# Antibody Fv variants against a Loigolactobacillus PTS EIIA type-4 domain-containing protein

The target was a PTS EIIA type-4 domain-containing protein from Loigolactobacillus: MNVGIVVVAHTKEMAVGLAKTLQHIAPQLSVTAAGGDSKNNVGTSMARIETAFKANLATELMVFYDFGSARRNIELAAAFGEKNVYIYDAAFTEGACRAATMLQAGKPQQEINQALQKLMIKAQQ

The starting Fv, with its heavy and light chains each numbered sequentially: VH: QVELVQSGAEVKKPGESLKISCKGSGYISSRDSIGWVRQAPGKGLEWMGIITLYYSYTRYSPSFQGQVTISADKSISTAYLQWSSLKASDTAMYYCARKVQIFGEKLSIYWGQGTLVTVSS VL: DIALTQPASVSGSPGQSITISCTGTSSNIGGGYWVSWYQQHPGKAPKLMIYENSERASGVSNRFSGSKSGNTASLTISGLQAEDEADYYCSSRDGSLHAQVFGGGTKLTVL

All structures and mutation effects described here were computed, and none was measured experimentally.

## Trial 1: heavy serine 33 to alanine and heavy tyrosine 57 to valine

This pair left predicted binding about the same. Heavy Ala33, like the serine, only grazed target Ala79. Heavy Val57 kept the tyrosine's packing against target Arg72 and Leu76 but no longer reached Glu75. Heavy Tyr55 picked up contacts with target Arg72 and Glu75, which may have compensated. The starting design remained the current lead.

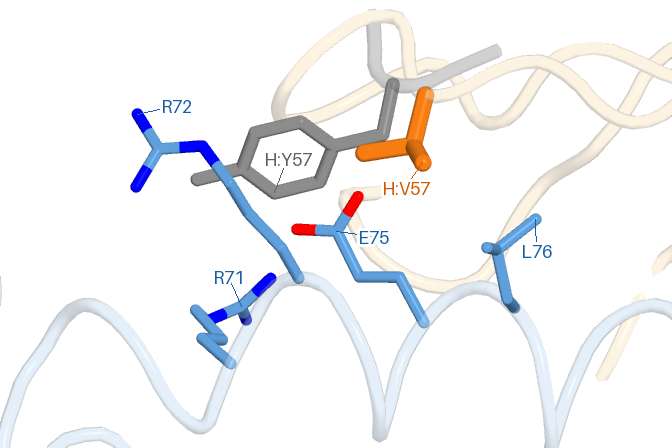
Heavy tyrosine 57 to valine beside target Arg71, Arg72, Glu75 and Leu76, with the old side chain gray, the new one orange and target residues blue. Each close-up shows one of several predicted models, with close polar atoms joined by dashes; the text follows the consensus of the predictions, so the two can differ.

## Trial 2: heavy glutamine 101 to lysine and heavy glycine 104 to proline

Computed binding went down with these CDR-H3 mutations, and both were dropped. Heavy Gln101 had rested against target Asn84 and hydrogen-bonded to the Lys83 backbone, while the heavy Gly104 backbone had bonded to target Glu60. The variant could not be placed reliably. Proline lacks an amide hydrogen and restricts the backbone, so it may have disrupted the loop, but the lysine could also have been responsible.

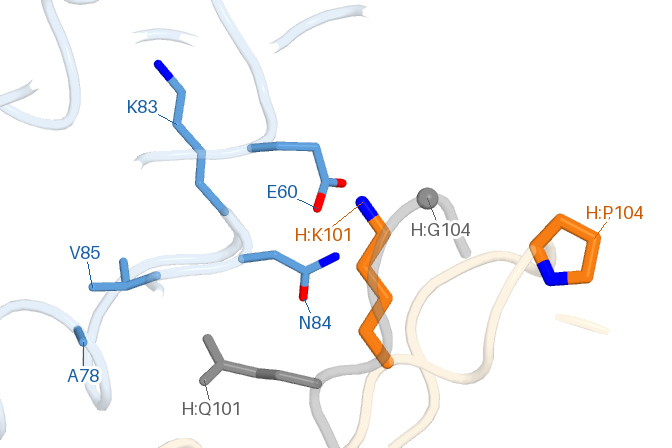
Heavy glutamine 101 to lysine and glycine 104 to proline, with target Glu60, Lys83, Asn84 and Val85.

## Trial 3: light glutamine 100 to arginine

This mutation gave a predicted gain and entered the current lead. Light Gln100 in CDR-L3 had scarcely reached target Phe80, whereas the longer arginine hydrogen-bonded to its backbone. That bond apparently outweighed the loss of one between heavy Gln101 and the target Lys83 backbone.

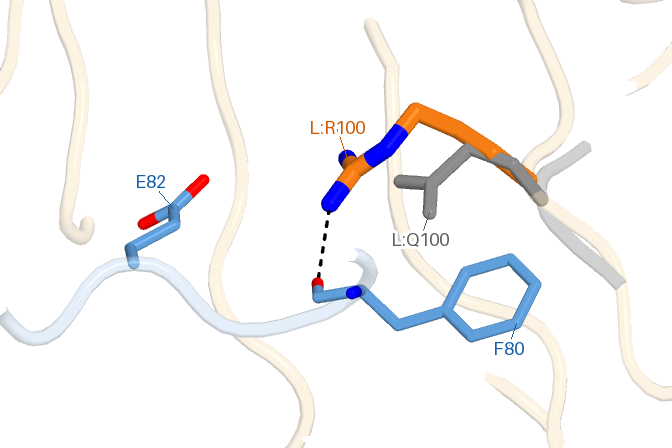
Light glutamine 100 to arginine, with target Phe80 and Glu82.

## Trial 4: heavy glutamine 101 to glutamate

Predicted binding was weaker with glutamate, so glutamine stayed. Both hydrogen-bonded to the target Val85 backbone, but glutamate gave up the packing against Asn84, and heavy Lys99 lost its bond to the target Ala79 backbone. New contacts, including a salt bridge from light Arg100 to target Glu82, did not make up the difference. A negative charge may sit poorly among these backbone carbonyls.

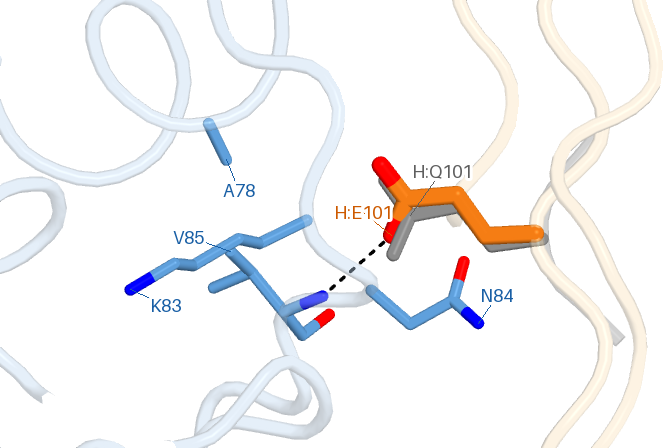
Heavy glutamine 101 to glutamate, with target Ala78, Lys83, Asn84 and Val85.

## Trial 5: heavy lysine 99 to tyrosine

Tyrosine caused a large predicted loss and was discarded. Heavy Lys99 in CDR-H3 had hydrogen-bonded to the backbone of target Ala78, Ala79 and Gly81, where a helix ends. Carbonyls exposed at a helix end suit an ammonium group, which a bulky neutral ring probably could not replace. The variant had no dependable pose in which to check this.

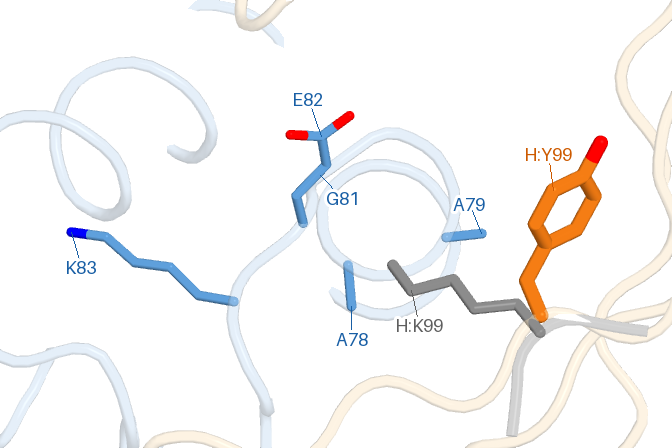
Heavy lysine 99 to tyrosine, laid onto the earlier design's pose, with target Ala78, Ala79 and Gly81.

## Trial 6: heavy serine 33 to alanine and light arginine 93 to tyrosine

Together these were expected to reduce affinity, and neither was kept. Heavy position 33 still only brushed target Ala79. Light Tyr93 retained packing against target Phe80 but replaced the arginine's salt bridge to Glu50 with packing and a hydrogen bond. Losing the charge pair was a plausible cause, although the mutations were not separated.

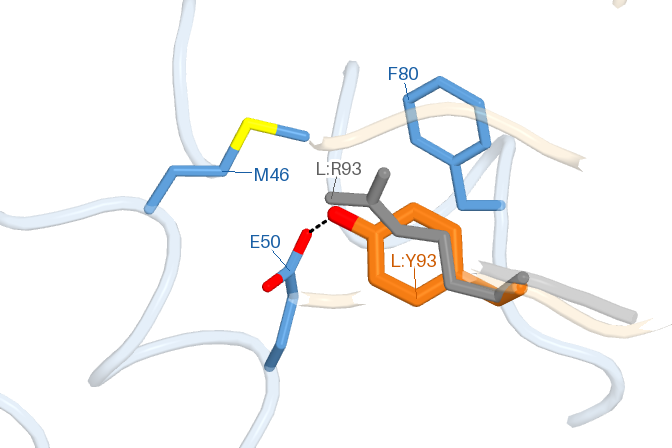
Light arginine 93 to tyrosine, with target Met46, Glu50 and Phe80.

## Trial 7: heavy lysine 99 to glutamine

Computed binding fell sharply with glutamine, and lysine was retained. Again, no trustworthy pose emerged. Glutamine is flexible and can donate hydrogen bonds, so tyrosine's bulk alone could not explain this position's sensitivity. Both results suggested that the target's helix end favored lysine's charge and reach.

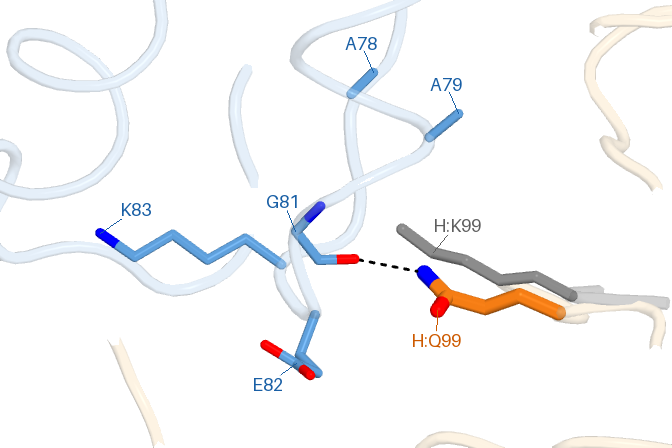
Heavy lysine 99 to glutamine, with target Ala78, Ala79 and Gly81.

## Trial 8: heavy isoleucine 102 to tyrosine

The result was a predicted loss, leaving the current lead unchanged. Heavy Ile102 had lightly touched target Asn84 and Tyr86, and the tyrosine grazed only Tyr86. Some contacts formed elsewhere, but heavy Thr52, Tyr54 and Lys99 lost theirs with target Leu76, Asp89 and Ala79, respectively. The cost may therefore have been indirect.

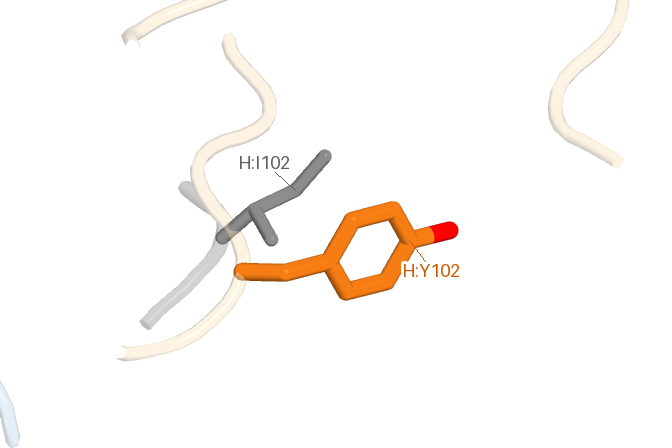
Heavy isoleucine 102 to tyrosine, with no target residue near enough to draw.

## Trial 9: heavy arginine 31 to glutamine and heavy phenylalanine 103 to proline

Predicted binding was stronger, and both mutations joined the current lead. Heavy Arg31 in CDR-H1 had leaned on target Tyr86, whereas glutamine hydrogen-bonded to the Ile87 backbone. Heavy Pro103 traded phenylalanine's packing against target Tyr86 and Gln109 for marginal contact with Glu60 and Tyr86. Meanwhile, heavy Ser33 settled against target Ala79, and light Arg100 gained packing with target Phe80 and a salt bridge to Glu82. The Fv may have seated better overall, but neither mutation could be credited alone.

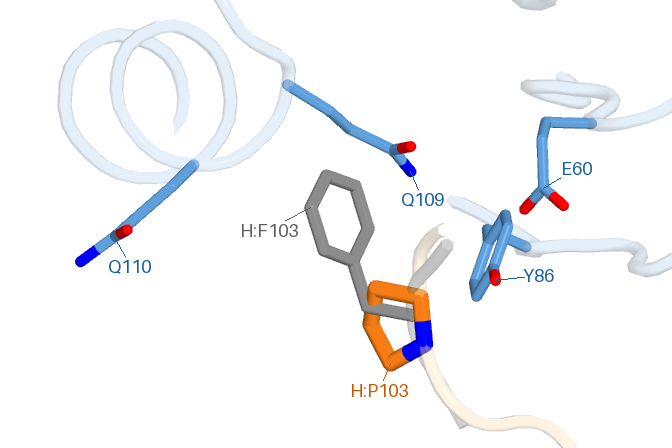
Heavy phenylalanine 103 to proline, with target Glu60, Tyr86, Gln109 and Gln110.

## Trial 10: light tryptophan 34 to glycine

Computed binding went up, and glycine was carried forward. Light Trp34 in CDR-L1 had lain against target Glu82 and Lys83, while glycine hardly reached Glu82. Light Glu52 also came close to the like-charged target Glu82. These contacts did not explain the gain, though removing the ring may have made room for the target loop.

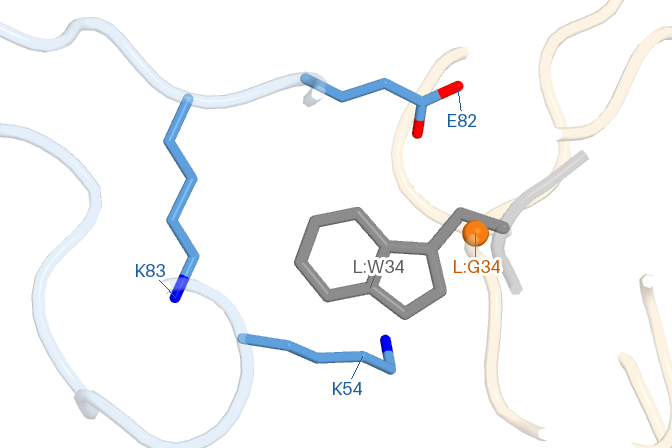
Light tryptophan 34 to glycine, with target Lys54, Glu82 and Lys83.

## Trial 11: heavy serine 33 to threonine and heavy arginine 59 to lysine

This pair produced a predicted loss and was set aside. Heavy Thr33 and Lys59 preserved packing against target Ala79 and Phe80, respectively, and lysine avoided the arginine's close approach to target Arg72. In CDR-H3, however, heavy Lys99, Gln101 and Leu107 lost contacts along target Glu82 to Asn84 while others formed. That rearrangement may have outweighed the eased repulsion.

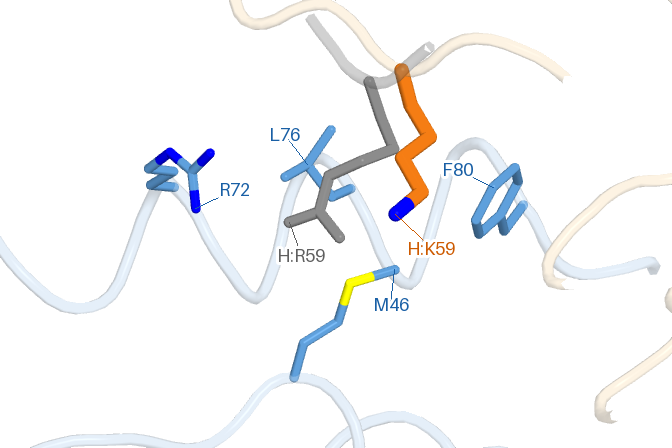
Heavy arginine 59 to lysine, with target Met46, Arg72, Leu76 and Phe80.

## Trial 12: heavy tyrosine 57 to valine and light histidine 98 to aspartate

The combination was expected to enhance affinity and became the current lead. Heavy Val57 again held target Arg72 and Leu76 while releasing Glu75. Light Asp98, like the histidine, skimmed target Phe80, and also brushed Met46. Heavy Arg59 now lay against target Leu76, clear of Arg72, which possibly offset two hydrogen bonds lost elsewhere. Valine had been part of a neutral pair in trial 1, but both partner and background differed, so the credit remained unresolved.

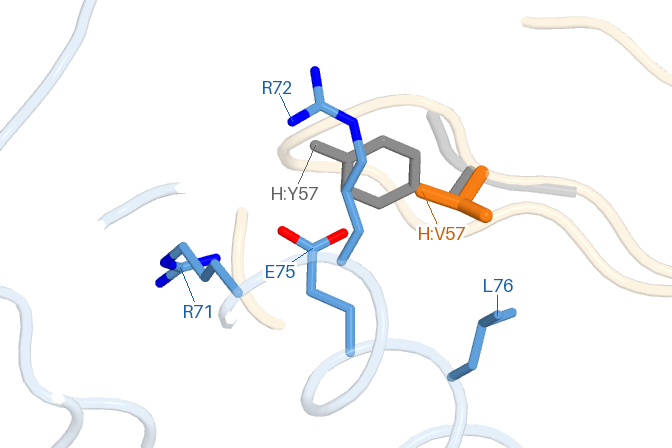
Heavy tyrosine 57 to valine, with target Arg71, Arg72, Glu75 and Leu76.

## Trial 13: light arginine 93 to aspartate

Predicted binding was far weaker, and the mutation was rejected. Packing against target Phe80 survived, but the salt bridge to target Glu50 became a meeting of two negative charges. Alongside the smaller loss in trial 6, which included a neutral residue here, this pointed to a preference for positive charge.

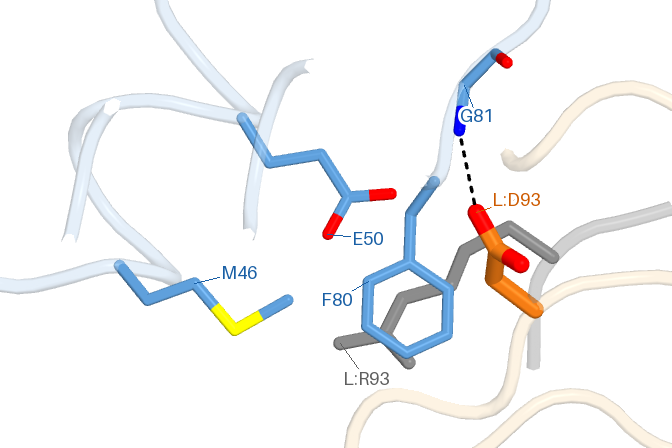
Light arginine 93 to aspartate, with target Met46, Glu50, Phe80 and Gly81.

## Trial 14: heavy isoleucine 102 to arginine and heavy proline 103 to tyrosine

Computed binding was essentially unchanged, so neither was adopted. Heavy Arg102 kept isoleucine's hydrogen bond to target Tyr86, made through the binder's backbone. Heavy Tyr103 lay against target Tyr86 as proline had and also reached Gln109, without evident benefit to the pair.

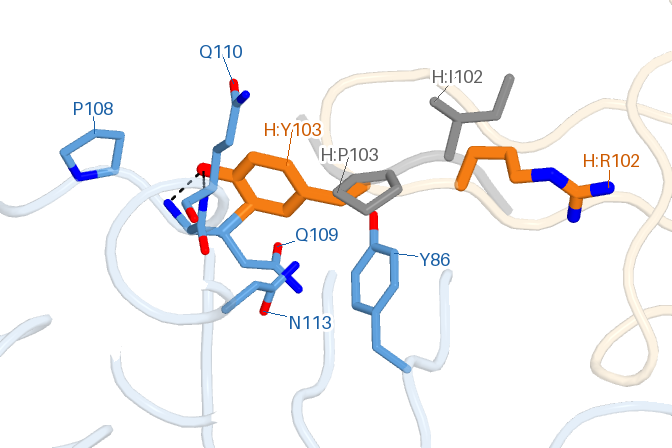
Heavy isoleucine 102 to arginine and proline 103 to tyrosine, with target Tyr86, Gln109, Gln110 and Asn113.

## The final design and what the predictions favored

The best design came from trial 12, with far stronger predicted binding than the start and a confidently modelled interface. Its new residues were heavy Gln31, Val57 and Pro103, and light Gly34, Asp98 and Arg100.

Final sequences: VH: QVELVQSGAEVKKPGESLKISCKGSGYISSQDSIGWVRQAPGKGLEWMGIITLYYSVTRYSPSFQGQVTISADKSISTAYLQWSSLKASDTAMYYCARKVQIPGEKLSIYWGQGTLVTVSS VL: DIALTQPASVSGSPGQSITISCTGTSSNIGGGYGVSWYQQHPGKAPKLMIYENSERASGVSNRFSGSKSGNTASLTISGLQAEDEADYYCSSRDGSLDARVFGGGTKLTVL

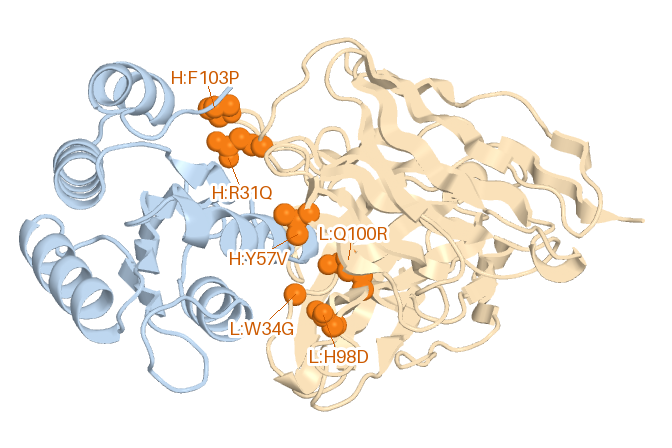
The final complex, with the target pale blue, the binder pale orange and side chains that differ from the start as orange spheres.

The predictions favored three positive side chains: heavy Lys99 at the target's helix-end carbonyls, light Arg93 opposite target Glu50, and light Arg100 at target Phe80 and Glu82. Heavy Trp47 and Ile50, which were never varied, supplied hydrophobic packing around target Phe80. Along the target strand from Asn84 to Ile87, the models favored hydrogen bonds involving backbone atoms, including those from the neutral side chains of heavy Gln31 and Gln101.

Aromatic rings appeared dispensable at heavy positions 57 and 103, and glycine was preferred to tryptophan at light position 34. The predictions argued most strongly against neutral replacements for heavy Lys99 and an acid at light position 93, and also against glutamate at heavy position 101 and tyrosine at heavy position 102.